Substitutions in a nanobody against a rhodanese domain-containing protein

Our target is a rhodanese domain-containing protein from Rhodocyclales.

Target sequence: MSKSSHDLVVEAKNLIQEVSLEGARQLIQDGAVVLDVREPEEFSAGHVPGAMNIPRGLLEFKLASVPELNDPNRPILVYCKTSGRAALATAVMQVMGVSSAVSLTGGFDAWVGGGLPVDQPAAIDFE

Starting nanobody, numbered sequentially along the chain: QVQLVESGGGLVQAGGSLRLSCTASGRTLSTYWMAWFRQAPGKERDRVSAISPNGNITWYHDSVKGRFTISRDNAKNTVYLQMNSLKPEDTAVYYCAATKEYPGNNEDKYDYWGQGTQVTVSS

Folding the sequences together gives this model.
Amino acid sequence: MSKSSHDLVVEAKNLIQEVSLEGARQLIQDGAVVLDVREPEEFSAGHVPGAMNIPRGLLEFKLASVPELNDPNRPILVYCKTSGRAALATAVMQVMGVSSAVSLTGGFDAWVGGGLPVDQPAAIDFE
Amino acid sequence: QVQLVESGGGLVQAGGSLRLSCTASGRTLSTYWMAWFRQAPGKERDRVSAISPNGNITWYHDSVKGRFTISRDNAKNTVYLQMNSLKPEDTAVYYCAATKEYPGNNEDKYDYWGQGTQVTVSS
């Protein structure tokens, strides 16, 4: 009996809080920390303004050393390209005692598709 | 069909404490974001605090941080606002509200509203 990556993502989504694109915008306005769990190359090519980058594969090892992610009074908006890596990240953050995290439904693709601001030196501004 | 009923308001001296409760009937609100708003006489209604469905995420207006605490008990279908170190400027009608998605400050996005409970803080 083995689980696929899809199975793990579905299980994670049943345990976490997800937010729509509009909910994410409102959380950011309310002071949420924005955490991009994509690879550094993805982040450098364009990311949500103000986001910090901790790749999914390093998250568990770096989490305790990032003060912004250990403030119980600040929500954390977690995103990846679509939703899989962010869902897994959010679930593991909860297990590790960082329970104020939510995952962005549709990830960076939804952010770009919604025409929202993108931070990068060479990126086309979709605003 | 869904009714939100606030309770626990009243008259209190400055520096005192009150605990507001908001109990839902007609539907379990365990999957809802809950918020407290307040409206002072002649002022617009303003968001005071919010809490996620599972209680893990909270938000507070700067004017109440450190003094107010939002919590919920989903088994009792109830959300609470513990108000400590009350000031005369906290005098308002307090409303609870519910929505399925995080709405921020946008009142139009809340599906259900209570009737309100008066809190009066005397000096």
């Amino acid at each position: 009996m083995s689980k696929s990556s899809h199975d793990l993502v579905v299980e994670a989504k049943n345990l976490i809080q997800e937010v729509s694109l509009e909910g994410a915008r409102q959380l950011i306005q309310d002071g949420a920390v924005v955490l991009d769990v994509r690879e550094p190359e993805e982040f450098s090519a364009g990311h949500v303004p103000g986001a910090m980058n901790i790749p999914r594969g390093l998250l568990e090892f770096k989490l305790a050393s990032v003060p912004e992610l250990n403030d119980p009074n600040r929500p954390i908006l977690v995103y990846c390209k679509t939703s899989g890596r962010a869902a897994l990240a959010t679930a593991v953050m909860q297990v590790m005692g960082v329970s104020s995290a939510v995952s962005l439904t549709g990830g960076f693709d939804a952010w770009v598709g919604g025409g929202l601001p993108v931070d990068q030196p060479a990126a086309i501004d979709f605003e | 069909q869904v009714q939100l009923v606030e309770s626990g308001g009243g008259l209190v001296q400055a520096g005192g404490s009150l605990r507001l409760s908001c109990t839902a009937s007609g539907r379990t609100l365990s999957t809802y974001w809950m918020a407290w708003f307040r409206q002072a006489p002649g002022k617009e209604r303003d968001r005071v605090s919010a809490i996620s469905p599972n209680g893990n995420i909270t938000w507070y207006h700067d004017s109440v941080k450190g003094r107010f605490t939002i919590s919920r008990d989903n088994a009792k279908n109830t959300v609470y606002l513990q108000m400590n170190s009350l000031k005369p400027e906290d005098t308002a009608v307090y409303y609870c509200a519910a929505t399925k998605e995080y709405p921020g400050n946008n009142e139009d996005k809340y599906d259900y509203w209570g009737q309100g409970t008066q809190v009066t803080v005397s000096s």

Every structure and outcome we discuss is a computed prediction, and none has been measured in an experiment.

We begin with leucine in place of the binder's Tyr102, in CDR3, and the mutant comes out far behind in the prediction. The tyrosine lies against Gln26, Leu27 and Asp30 on a target helix and hydrogen-bonds to Asp30. With leucine, no reliable complex emerges. Leucine has neither the broad ring nor the hydroxyl, and either loss could matter. The starting design remains the running best.

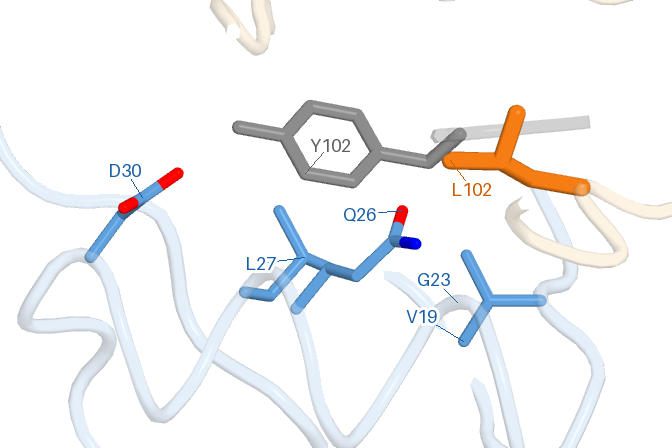
Leucine (new, orange) in place of binder Tyr102 (old, gray), with target residues in blue, including Gln26, Leu27 and Asp30. In every panel, a dashed line is a polar contact in that particular model; the description keeps to bonds found in a majority of the models.

Next come glutamine in place of Pro53, in CDR2, and threonine in place of Asn105, in CDR3. Together they are predicted to impair binding severely. The proline rests against the target's Gln17, while the asparagine only grazes its Gln26. The mutant cannot be placed with confidence, so we drop both substitutions without knowing which is responsible.

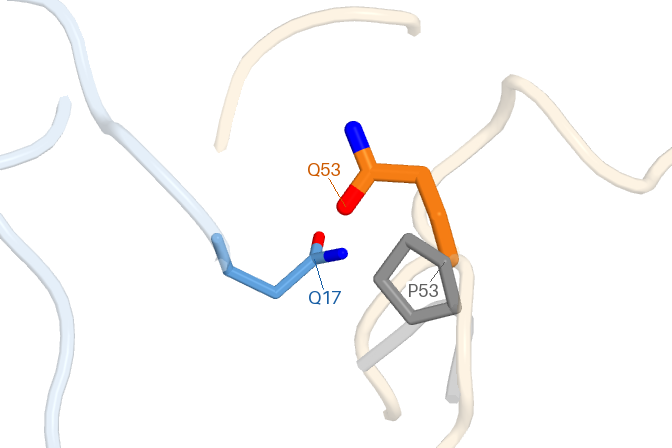
Glutamine in place of binder Pro53, beside target Gln17.

With threonine in place of both Trp33, in CDR1, and Gly104, in CDR3, the nanobody falls far behind in the prediction. The tryptophan meets the target's Gln17, and the glycine brushes its Gln26 and Asp30. We have no trustworthy new contacts. Losing a large ring or crowding a tight loop could each explain the result, and neither substitution is kept.

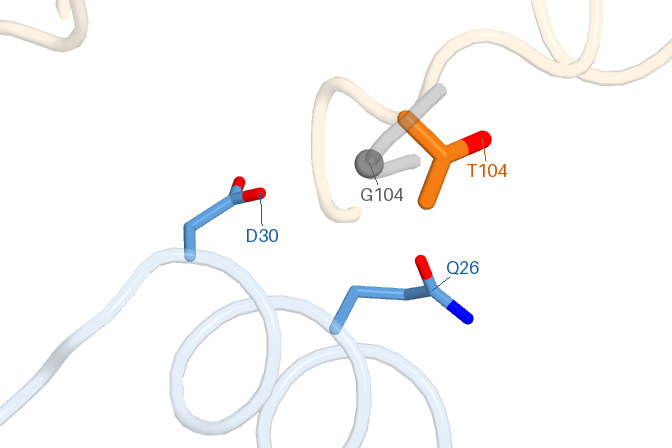
Threonine in place of binder Gly104, laid onto the earlier design's pose near target Gln26 and Asp30.

Now take leucine in place of Ile57 and phenylalanine in place of Trp59, both in CDR2. The prediction is essentially unchanged. Position 57 keeps the target's Pro75 and Ser100 but loses Val102. The smaller ring at 59 meets Pro75 instead of Asp30, and the binder's framework Arg47 loses its salt bridge to Asp30. Gains and losses may cancel here, and we stay with the starting design.

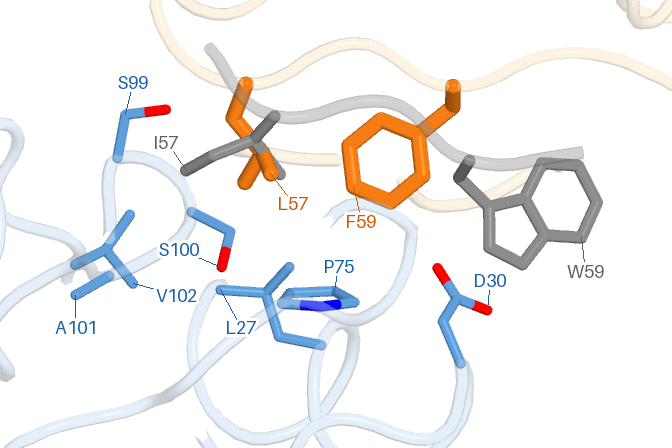
Leucine and phenylalanine in place of binder Ile57 and Trp59, with target residues including Asp30, Pro75, Ser100 and Val102.

Arginine in place of Tyr102 is predicted to impair binding greatly. You might expect its positive charge to pair with the target's Asp30, but no convincing complex results. Since leucine also does badly, the helix seems to favor tyrosine's combination of a flat ring and a hydrogen-bond donor. The tyrosine stays.

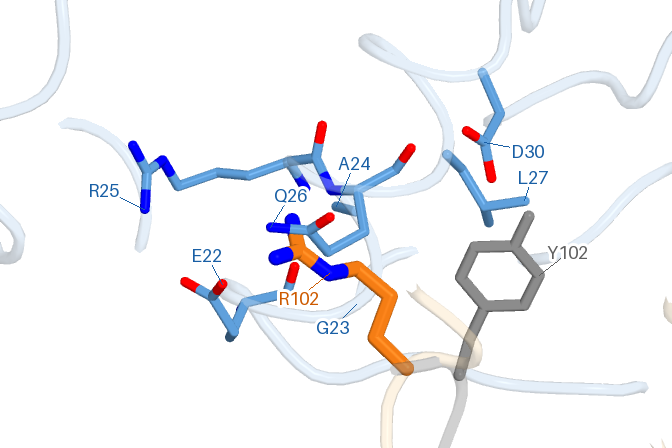
Arginine in place of binder Tyr102, laid onto the earlier design's pose, with target residues including Gln26, Leu27 and Asp30.

Leucine in place of Asn56, in CDR2, comes out about level with the running best. Both side chains lean against Ser99 in a target loop. Making this contact hydrophobic apparently offers little, and we keep the asparagine.

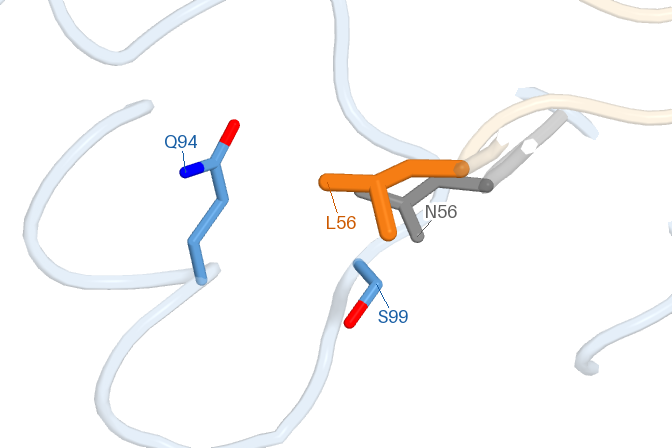
Leucine in place of binder Asn56, near target Gln94 and Ser99.

When we put glutamine in place of Glu101, in CDR3, the mutant comes out behind in the prediction. Glutamate hydrogen-bonds to the target's Ser20, whereas glutamine bonds to that residue's backbone. Elsewhere, the binder's Trp33 loses target Gln17, and its Ile57 loses target Val102. A charged carboxylate may suit this site better than a neutral amide, and the substitution is dropped.

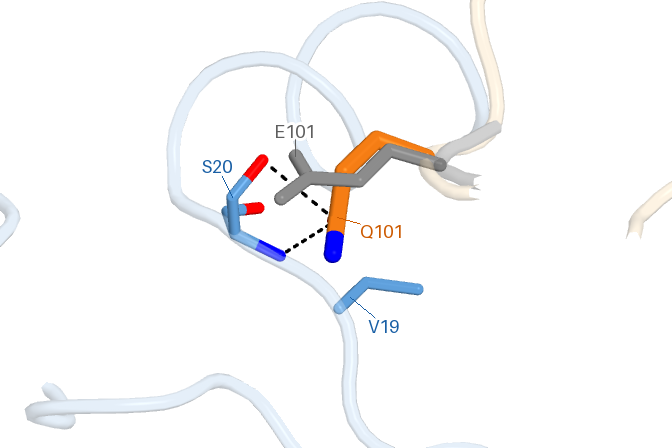
Glutamine in place of binder Glu101, with target Val19 and Ser20.

Leucine in place of Asn105 brings a large predicted loss of binding. The asparagine only skims the target's Gln26, and the mutant has no dependable placement, so the contacts do not explain this. Perhaps the asparagine, which we retain, helps shape CDR3.

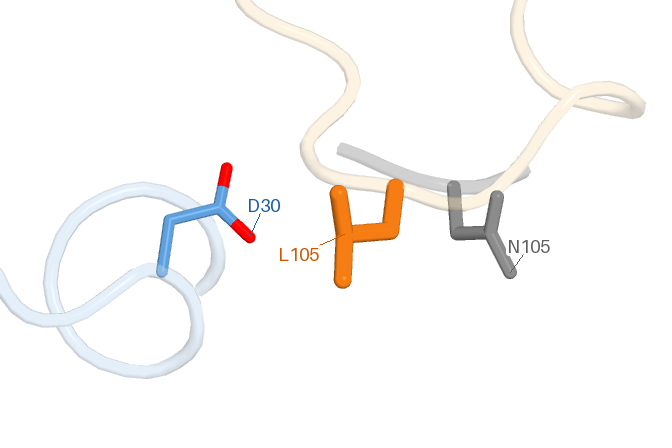
Leucine in place of binder Asn105, with target Asp30.

Serine in place of Pro103, also in CDR3, is predicted to improve binding. Both residues make only glancing contact with the target's Gln26, so the interface offers no clear reason. Removing proline's backbone constraint may help the neighboring binder Tyr102 settle. This mutant becomes the running best, and Ser103 is carried forward.

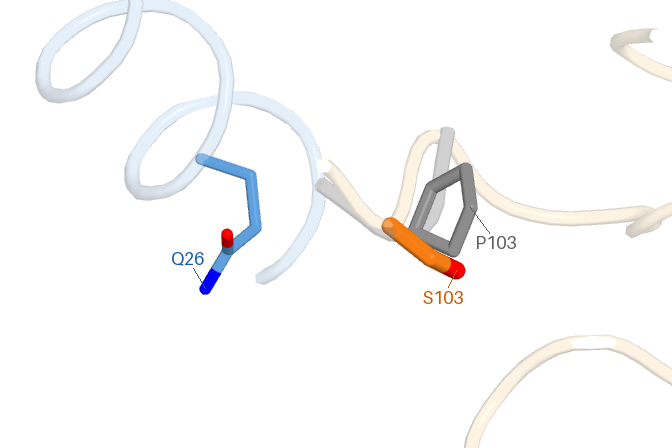
Serine in place of binder Pro103, near target Gln26.

On that background, phenylalanine in place of Glu101 lands far behind in the prediction. Its ring cannot supply glutamate's hydrogen bond to the target's Ser20, and the mutant's position on the target is uncertain. A bulky nonpolar group probably fits this polar site poorly, and we discard it.

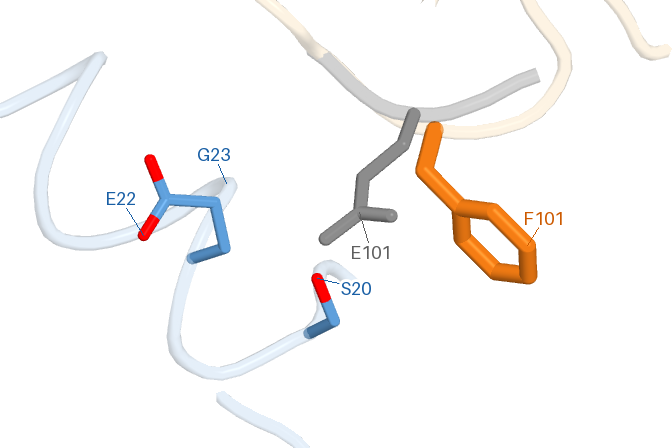
Phenylalanine in place of binder Glu101, with target Ser20, Glu22 and Gly23.

We return to leucine in place of Ile57, this time alone, and it comes out ahead in the prediction. In the running best, isoleucine touches the target's Gln17, Pro75, Ser100 and Val102. Leucine exchanges Gln17 for Leu27 and keeps the rest, while the binder's Trp33 gains target Val19. Its different branching may fit this largely hydrophobic patch better. The earlier mutant with Leu57 also had Phe59 and Pro103, either of which could have masked the benefit. Leu57 joins Ser103 in the running best.

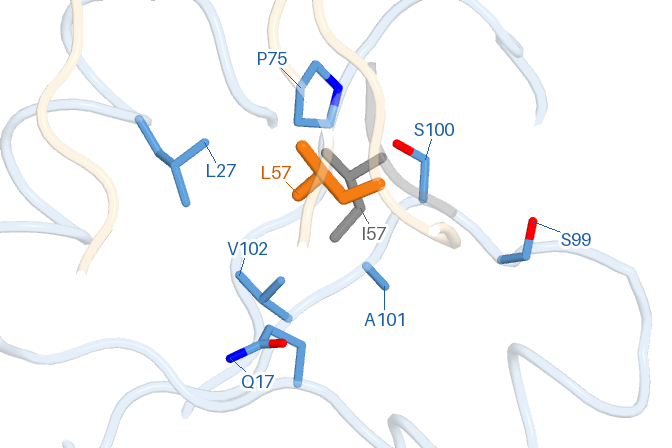
Leucine in place of binder Ile57, with target residues including Gln17, Leu27, Pro75, Ser100 and Val102.

Threonine in place of Pro53, together with histidine in place of Leu57, is predicted to impair binding sharply. Threonine forms a hydrogen bond to the target's Gln17, where proline simply rests against it. Histidine keeps target Pro75, Ser100 and Val102 but loses Leu27, and the binder's Trp33 loses target Val19. The cost could come from a polar ring in a greasy patch or from a looser CDR2. We cannot separate them, and keep neither.

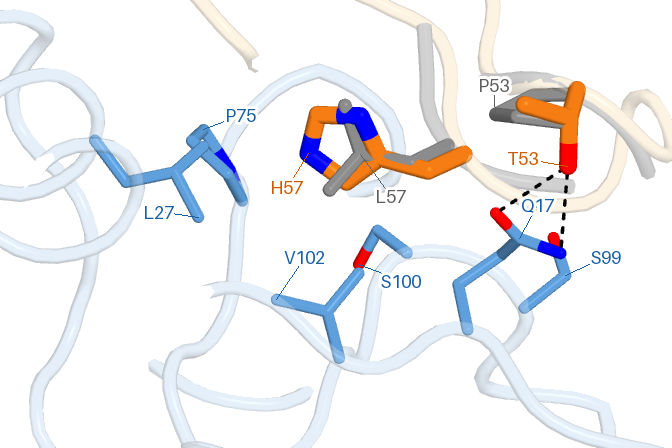
Threonine and histidine in place of binder Pro53 and Leu57, with target residues including Gln17, Leu27 and Pro75.

Now consider glycine in place of Asn56 and aspartate in place of Glu101. This mutant moves ahead in the prediction. Glycine hydrogen-bonds through its backbone to the target's Ser99. Aspartate keeps the hydrogen bond to target Ser20, adds a bond to its backbone and nestles against it. Nearby, the binder's Trp33 trades target Gln17 and Val19 for Val102, its Asn54 gains Gln17, and its Leu57 loses Leu27. Shorter residues may let the loops sit closer, though neither substitution can take the credit alone. Both enter the running best.

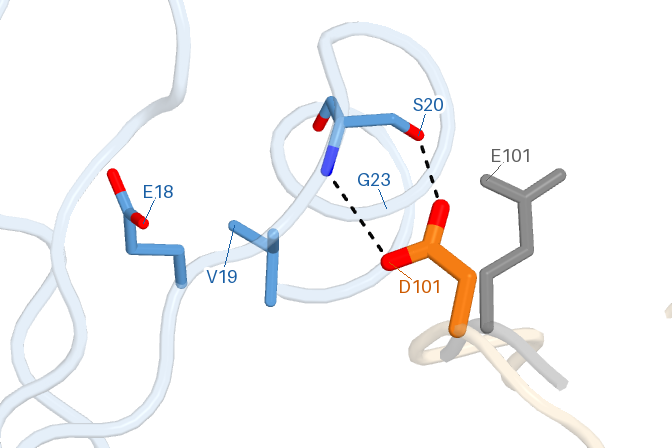
Aspartate in place of binder Glu101, with target Glu18, Val19, Ser20 and Gly23.

Lysine in place of Thr58, in CDR2, leaves predicted binding about the same. Threonine has no consistent contact with the target, and lysine only just reaches its Asn73, while the binder's Leu57 picks up target Val102. Position 58 seems peripheral, and the running best stands.

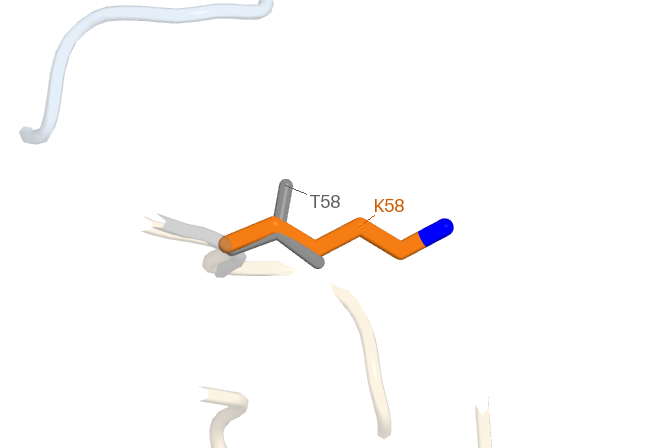
Lysine in place of binder Thr58, with no target residue close enough to be drawn.

With leucine in place of Tyr102 and histidine in place of Gly104, the mutant trails far behind in the prediction. The tyrosine now covers the target's Gly23 as well as Gln26, Leu27 and Asp30, still hydrogen-bonding to Asp30, and the glycine lightly touches Gln26 and Asp30. No reliable arrangement is found for the mutant. Leucine alone does badly in the starting design, so it may be enough to explain this, while histidine's effect is unknown. We keep neither.

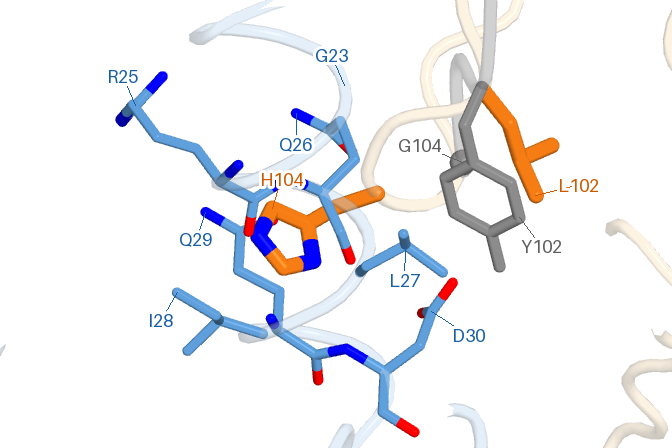
Leucine and histidine in place of binder Tyr102 and Gly104, laid onto the earlier design's pose, with target residues including Gly23, Gln26, Leu27 and Asp30.

The best design overall therefore carries Gly56, Leu57, Asp101 and Ser103. It comes out far ahead of the start in the prediction, with a confidently modelled interface.

Final sequence: QVQLVESGGGLVQAGGSLRLSCTASGRTLSTYWMAWFRQAPGKERDRVSAISPNGGLTWYHDSVKGRFTISRDNAKNTVYLQMNSLKPEDTAVYYCAATKDYSGNNEDKYDYWGQGTQVTVSS

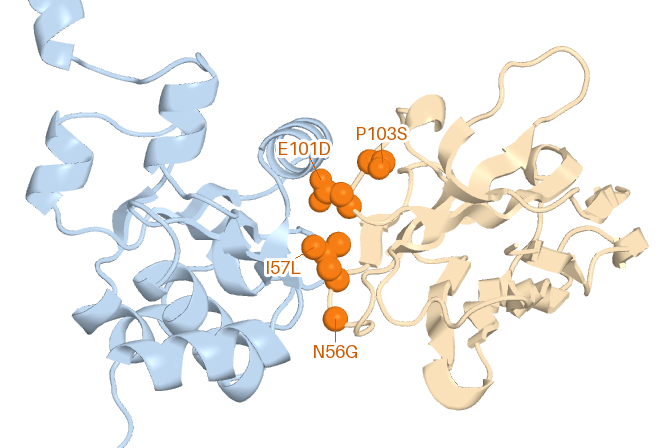
The whole final complex, with the target pale blue, the binder pale orange and the side chains that differ from the start as orange spheres.

So what does this target want from a binder? In CDR3, the predictions favor tyrosine at 102, lying along the target helix and hydrogen-bonding to Asp30, and an acidic residue at 101 facing the target's Ser20. They prefer serine to proline at 103. In CDR2, they favor leucine at 57 against the target's Pro75 and Ser100, and glycine at 56 beside its Ser99, at least when paired with aspartate at 101. The binder's Arg47 and Trp59 at target Asp30, Pro53 and Asn54 at Gln17, and Trp33 at Val102 complete the modelled interface, though none is tested alone.

The predictions argue against leucine or arginine at 102, glutamine or phenylalanine at 101, and leucine at 105. Replacing Trp33, Pro53 or Gly104, or putting histidine at 57, also looks risky, but that evidence comes only from paired substitutions.